Target: DUF2188 domain-containing protein from Catellatospora (possibly one domain of it): MQRTVYRVMPAGQKWELREGERVVASHDRKEDLVNQARQTARDSKPSQLVIHDGEGRVEDESTYQDDPFPPAG
Binder, the starting design: MSLKELAEEFVKAYREYLKKGGKPLKVKLDDIWVYFRLENNIDRVLLYKEGSGEQHRYNARRVKEKPEEYFKQLL

Folding the sequences together gives this model.
């Protein structure tokens, strides 16, 4: 396992940032939590950030690492 | 390219992707790869800035609605 996985997920009336099974932050507003989550993931490379919508579906995914990714072609 | 120019070129590429019926389309805007494809009935776009160590898979429509916000975080 080479990446720390963070997830932004709905939790009742709030949003939670989870590292695996642990809740590491929460906010009432999704945008505020997402901003924090991006900073957290960038600070914990290698990492992945998965953002869920209000229905629990995966909405966006980002991957962060120190070494550059190979060109996509 | 400036942020505004990147946003404009992204919108042009997204329109081309839609015009072609959602067939995969890959373009390069400066050092940023932009790759559109249909995934689970959702138009997805992969954004990857060469050398950055960051790779993002977004809903293409969301990026089209606020392209400067999404490209700003890559710069």
């Amino acid at each position: 396992m080479q990446r720390t996985v963070y997830r932004v997920m709905p939790a009742g009336q709030k949003w939670e940032l989870r590292e695996g099974e642990r809740v590491v932050a929460s906010h009432d507003r999704k945008e505020d939590l997402v901003n924090q989550a991006r900073q957290t993931a960038r600070d914990s490379k290698p990492s992945q950030l998965v953002i869920h919508d209000g229905e629990g579906r995966v909405e966006d995914e980002s991957t962060y690492q120190d070494d550059p990714f190979p060109p996509a072609g | 390219m400036s942020l505004k120019e990147l946003a404009e070129e992204f919108v042009k590429a997204y329109r081309e992707y839609l015009k072609k019926g959602g067939k995969p389309l890959k373009v390069k805007l400066d050092d940023i790869w932009v790759y559109f494809r249909l995934e689970n009935n959702i138009d997805r776009v992969l954004l990857y800035k060469e050398g950055s160590g960051e790779q993002h898979r977004y809903n293409a429509r969301r990026v089209k609605e606020k392209p400067e916000e999404y490209f700003k975080q890559l710069l």

Every structure here is computed, and each change in binding is a prediction, not a measurement.

## Variant 1: E54P

Problem: The parent is the starting design. Its Glu54 lies on strand 4, and E54P puts a rigid, uncharged proline there. How does the variant compare?

Solution: The mutation is predicted to be damaging, so the parent stays. In the parent, Glu54 forms a salt bridge with the target's helix residue Arg42 and packs against Arg42 and the strand residue Tyr64. With Pro54, the model no longer places the binder confidently. A likely reason is that proline has no charge to offer Arg42.

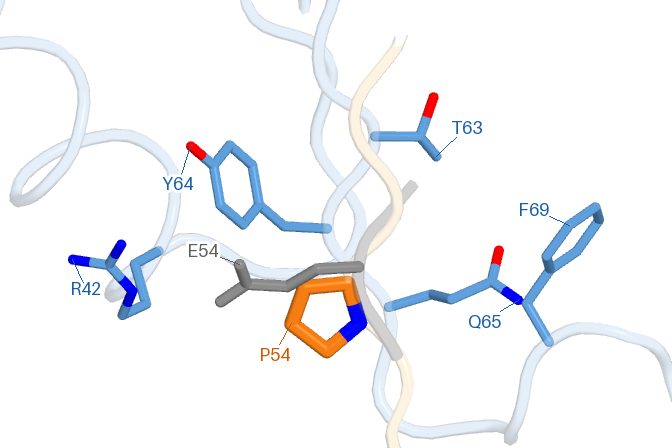
Close-up of E54P, with the old side chain in gray, the new one in orange and target residues Arg42, Thr63, Tyr64, Gln65 and Phe69 in blue. Only one of the repeated predictions is pictured each time, with dashes for its possible hydrogen bonds; the description keeps to bonds found in a majority of the models.

## Variant 2: G53N

Problem: Gly53 sits in the loop just before strand 4. G53N gives this bare position a polar side chain. Does predicted binding change?

Solution: Hardly; predicted affinity stays about level, and the parent is kept. Residue 53 still pairs backbone to backbone with the target's loop residue Gln65, and Asn53 adds a side-chain hydrogen bond to that residue's backbone, plus packing. Elsewhere, the binder's Lys26 loses its hydrogen bond to the backbone of the target's Ala72, while Trp33 begins packing on Ala72. The gains and losses may roughly cancel.

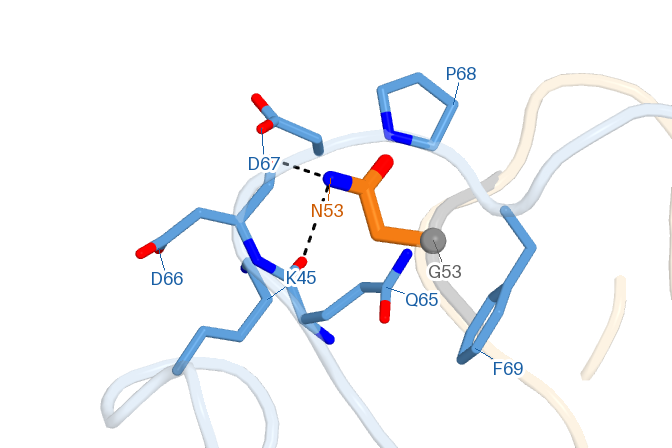
Close-up of G53N, with target residues Lys45, Gln65, Asp66, Asp67, Pro68 and Phe69.

## Variant 3: S52G and E69K

Problem: Two mutations arrive together. S52G removes a small polar side chain from the loop before strand 4, and E69K reverses a charge on helix 3. Neither original residue has a lasting contact with the target. Is the pair helpful?

Solution: Yes, the double variant is a better predicted binder and becomes the parent. Gly52 now pairs backbone to backbone with the target's Phe69, and Lys69 comes just within reach of the target's Glu31, an opposite charge. The binder's Tyr48 also gains side-chain hydrogen bonds to the backbones of the target's Pro70 and Ala72, and packs on Ala72. Because the mutations are tested only together, neither can be given the credit.

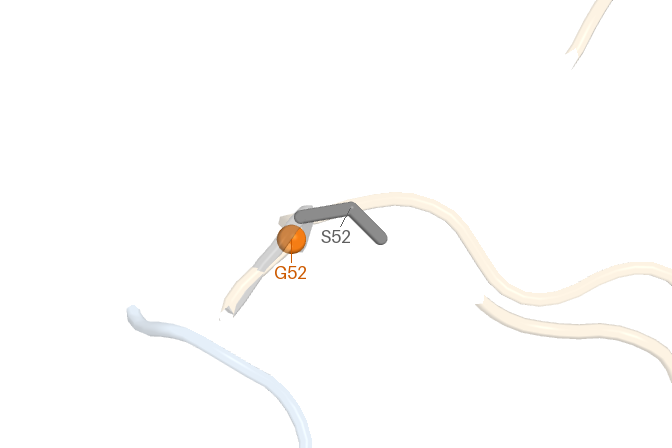
Close-up of S52G, where no target residue is close enough to be drawn.

## Variant 4: G53A

Problem: The parent now carries Gly52 and Lys69. G53A adds a single methyl group at the neighboring loop position. Is so small a change accepted?

Solution: No, the variant scores below the parent, which is retained. The backbone pairing with the target's Gln65 survives, so the listed contacts don't account for the drop. Size alone is a poor explanation too, since the larger asparagine is roughly neutral here in the earlier parent.

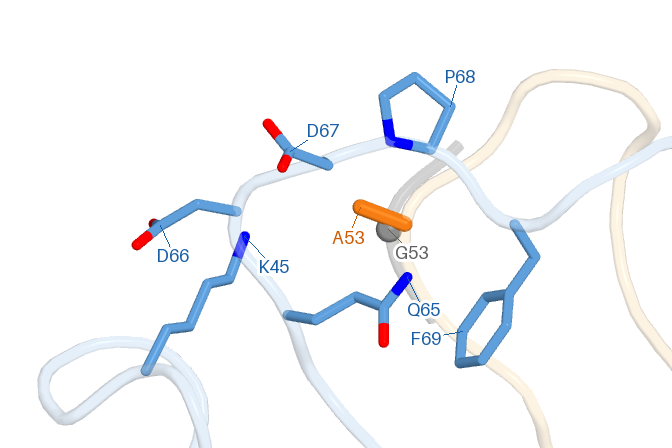
Close-up of G53A, with target residues Lys45, Gln65, Asp66, Asp67, Pro68 and Phe69.

## Variant 5: E54R and R62L

Problem: E54R turns a negative side chain on strand 4 positive, while R62L swaps a positive side chain on helix 2 for a nonpolar one. What happens when both charges change?

Solution: Predicted binding is greatly reduced, and the parent remains in place. Before the change, Glu54 bridges to the target's Arg42, and Arg62 bridges to the target's acidic strand residues Glu59 and Asp60. Afterward, the model finds no placement it can trust. Arg54 would probably repel Arg42, and Leu62 cannot pair with acids, but the double variant doesn't show which mutation costs more.

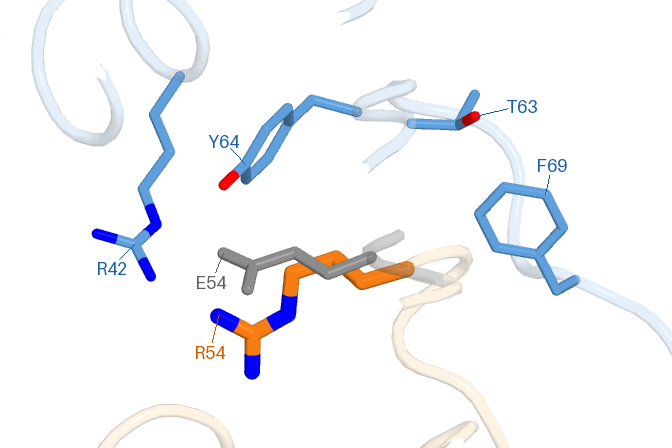
Close-up of E54R, with the variant laid onto the earlier design's pose and target residues Arg42, Thr63, Tyr64 and Phe69 drawn.

## Variant 6: Y48I

Problem: Tyr48 is on strand 3. Y48I trades its large aromatic ring and hydroxyl for a smaller, wholly nonpolar side chain. Which residue does the prediction prefer?

Solution: Isoleucine: predicted affinity rises, and the variant becomes the parent. This is surprising from the contacts alone. Tyr48 packs on the target's Phe69 and Ala72 and hydrogen-bonds to the backbones of Pro70 and Ala72, whereas Ile48 makes only light contact with Phe69 and Pro70. One possible reason is that a compact nonpolar side chain suits this largely nonpolar loop, though the contact list doesn't demonstrate it.

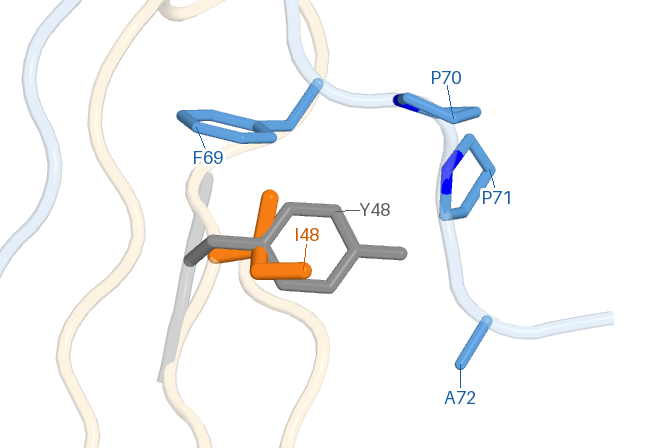
Close-up of Y48I, with target residues Phe69, Pro70, Pro71 and Ala72.

## Variant 7: Q55E

Problem: With Ile48 now in the parent, Q55E gives strand 4 a negative charge in place of a neutral side chain of similar size. Does the charge matter?

Solution: Apparently not much, as the mutation is predicted to be tolerated without a clear gain, and the parent stands. Both Gln55 and Glu55 pair through the backbone with the target's Thr63 and pack on Phe69. The binder's His56 also gains a hydrogen bond to the target's Arg38, with no evident benefit. The similar size of the two side chains may explain why the packing persists.

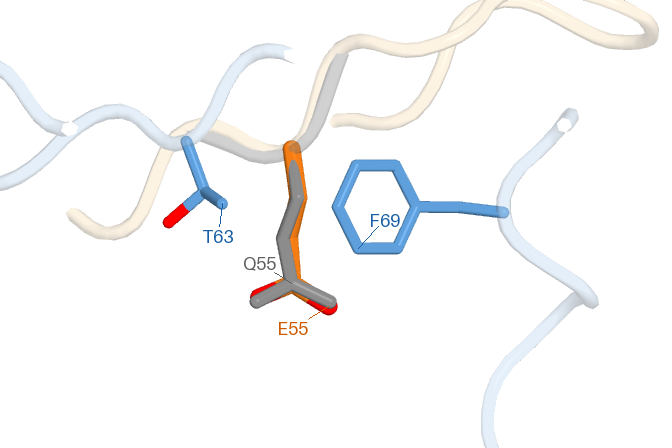
Close-up of Q55E, with target residues Thr63 and Phe69.

## Variant 8: Q55F and H56F

Problem: Q55F and H56F place two large aromatic, nonpolar side chains next to each other on strand 4. Can the strand carry them?

Solution: The double variant is a far poorer predicted binder, so it is not carried forward. The parent's Gln55 pairs with the backbone of the target's Thr63 and packs on Phe69, while His56 hydrogen-bonds to Ser62 and packs on Ser62 and Tyr64. With both phenylalanines, no reliable placement emerges. Phe56 cannot replace the side-chain hydrogen bond to Ser62, which may contribute, but the two mutations are not separated.

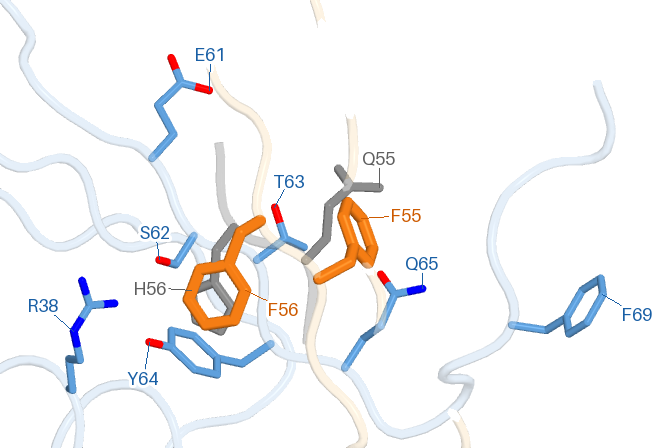
Close-up of Q55F and H56F, with target residues Arg38, Glu61, Ser62, Thr63, Tyr64, Gln65 and Phe69.

## Variant 9: L75Q

Problem: Leu75 is the binder's last residue, in a loop. L75Q makes it polar. Does the chain end influence binding?

Solution: Predicted binding is essentially unchanged, and the parent is kept. Neither Leu75 nor Gln75 holds a lasting contact with the target, which fits the flat result.

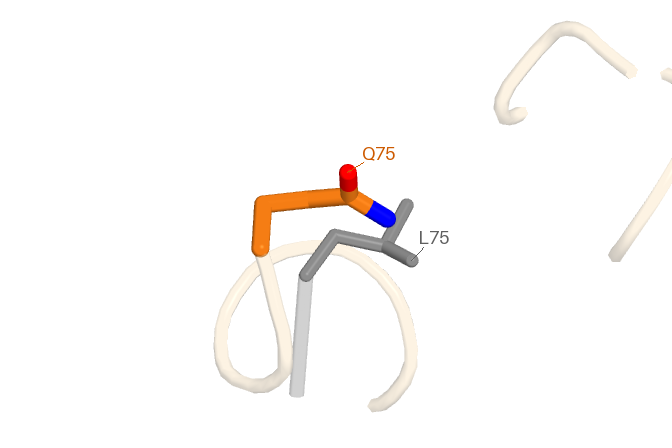
Close-up of L75Q, where no target residue is close enough to be drawn.

## Variant 10: W33F and Q73S

Problem: W33F shrinks an aromatic side chain on strand 2, and Q73S shortens a polar one on helix 3. What does trimming both do?

Solution: The variant scores about level with the parent, which stays. Phe33 still packs on the target's Pro71, as Trp33 does, perhaps because it remains aromatic. Ser73 keeps the backbone hydrogen bond to the target's Arg42 but loses Gln73's packing on Arg38. The binder's Arg62 also loses its salt bridge with the target's Asp60. The pair is tolerated as a whole; small opposing effects could be hidden.

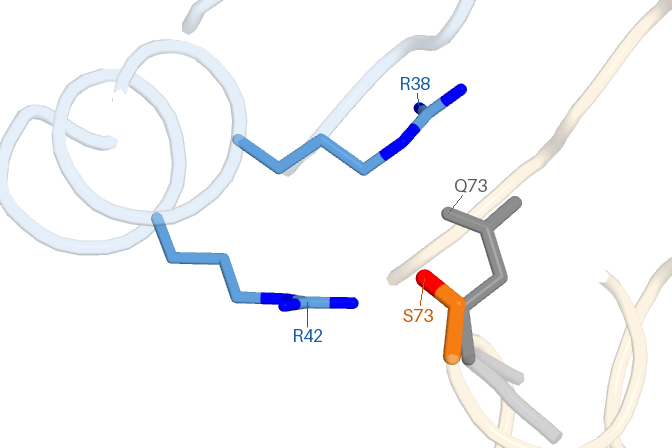
Close-up of Q73S, with target residues Arg38 and Arg42.

## Variant 11: K26A

Problem: Lys26 lies on strand 1. K26A removes its long, positively charged side chain. Is that side chain needed?

Solution: It seems largely dispensable, since predicted affinity barely moves; the parent is unchanged. Lys26 hydrogen-bonds to the backbone of the target's Ala72 and packs on it, and Ala26 does neither. The contact therefore appears to add little to predicted binding.

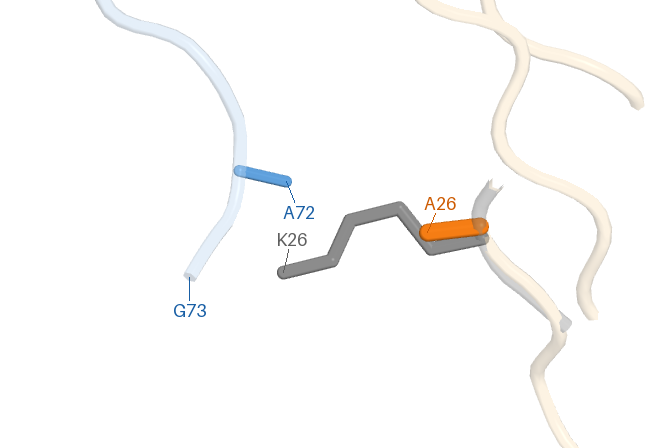
Close-up of K26A, with target residues Ala72 and Gly73.

## Variant 12: Q73V

Problem: Gln73 is on helix 3. Q73V replaces its polar side chain with a smaller, nonpolar one. How does the parent compare with this variant?

Solution: The parent falls behind: Q73V is predicted to be advantageous and is carried forward. Val73 keeps both the packing on the target's Arg38 and the backbone hydrogen bond to Arg42. Elsewhere, the binder's His56 gains a hydrogen bond to Arg38, while Arg44 loses one to the backbone of the target's Glu59. These mixed changes don't clearly explain the gain, although lower polarity at position 73 may help.

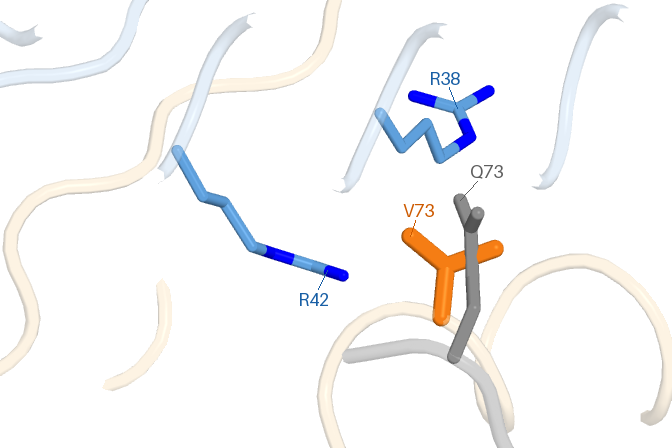
Close-up of Q73V, with target residues Arg38 and Arg42.

## Variant 13: Q55E

Problem: The parent now has Val73. Q55E returns in this new setting, again adding a negative charge to strand 4. Is the answer different?

Solution: No, binding is again predicted to be about the same, and the parent keeps Gln55. The backbone pairing with the target's Thr63 and the packing on Phe69 both persist. The binder's Arg44 regains its hydrogen bond to the backbone of Glu59, without a clear benefit.

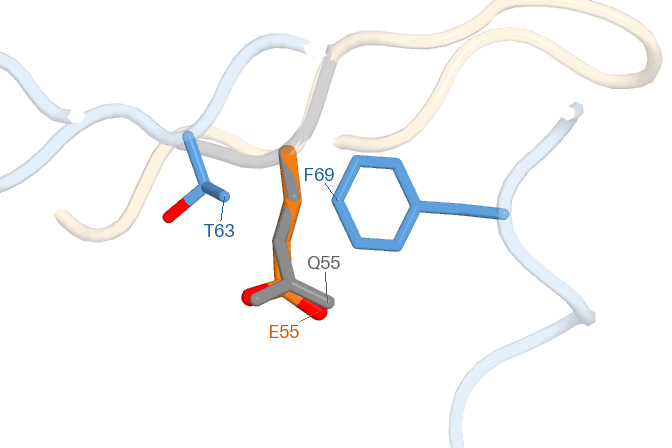
Close-up of Q55E in the newer parent, with target residues Thr63 and Phe69.

## Variant 14: K4R

Problem: Lys4 sits on helix 1. K4R preserves the positive charge but changes the side chain's shape. Does it register?

Solution: There is no meaningful shift in predicted binding, and the parent stays. Neither Lys4 nor Arg4 maintains contact with the target, and the charge is the same.

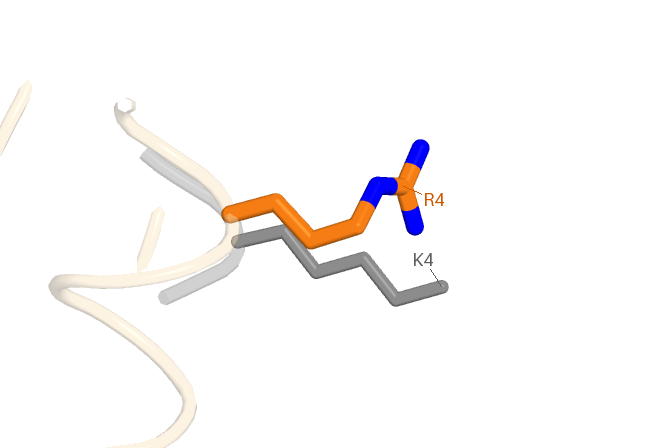
Close-up of K4R, where no target residue is close enough to be drawn.

## Variant 15: L46M

Problem: Leu46 is on strand 3. L46M exchanges one nonpolar side chain for another, more flexible one. Is the swap noticeable?

Solution: It is predicted to be tolerated, with little change either way, so the parent remains. Leu46 only grazes the target's Ala72, and Met46 loses even that. So slight a contact probably contributes little.

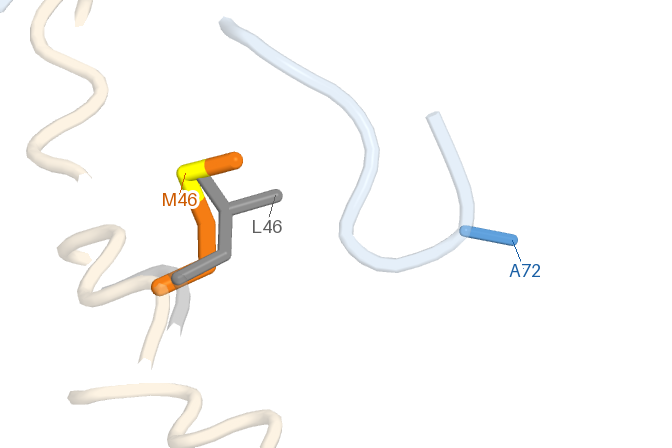
Close-up of L46M, with target residue Ala72.

## Variant 16: E54L

Problem: E54L replaces the acid on strand 4 with a nonpolar side chain of broadly similar size. Can Leu54 stand in for Glu54?

Solution: It cannot, according to the model: the variant scores far below the parent, which is kept. Glu54's salt bridge with the target's Arg42 and packing on Tyr64 give way to an uncertain placement. The missing negative charge is the likeliest cause, since leucine cannot pair with Arg42.

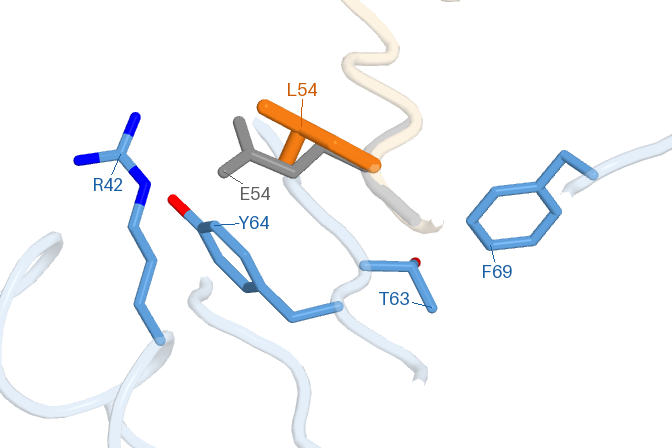
Close-up of E54L, with target residues Arg42, Thr63, Tyr64 and Phe69.

## The overall best

The best design is the parent left standing, with S52G, E69K, Y48I and Q73V. It is a far better predicted binder than the starting design, and its computed interface is confident.

Final design: MSLKELAEEFVKAYREYLKKGGKPLKVKLDDIWVYFRLENNIDRVLLIKEGGGEQHRYNARRVKEKPEKYFKVLL

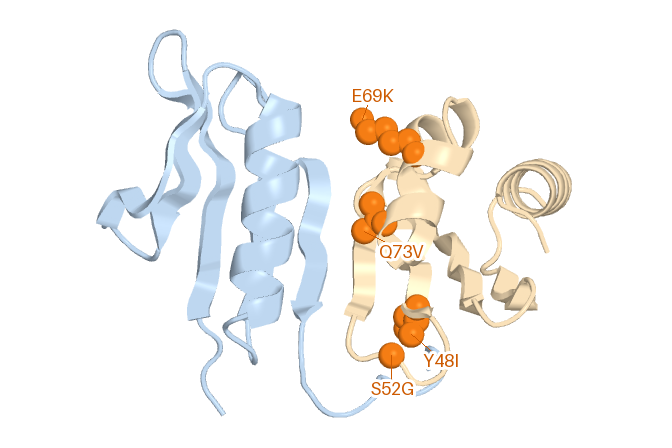
The whole final complex, with the target in pale blue, the binder in pale orange and the side chains that differ from the start as orange spheres.

## What this target wants from a binder

The predictions favor a binder whose strand 4 lies along the target's strand from Glu59 to Tyr64. Position 54 has the clearest demand: an acid facing Arg42. Proline and leucine each fail there alone, and arginine fails alongside R62L.

At position 55, glutamine and glutamate serve about equally well. Position 56 holds a histidine that bonds to Ser62; two neighboring phenylalanines at 55 and 56 are best avoided, though which one does the harm is unknown. Arg57 and Arg62 match the target's acids Glu61 and Glu59. Keeping them positive is sensible, but position 57 is untested and position 62 is changed only together with 54.

In the loop, glycine at 53 is a safe choice: alanine is worse and asparagine roughly neutral. Glycine at 52 comes with a gain, but only in company with E69K. Near the target's Phe69 and Pro70, position 48 favors isoleucine over tyrosine, and position 73, beside Arg38, favors valine over glutamine.

Positions 4, 26, 46 and 75 tolerate the single changes tried. The broader lesson is that counting contacts is not enough: Y48I loses several and improves, while G53N gains some and does not.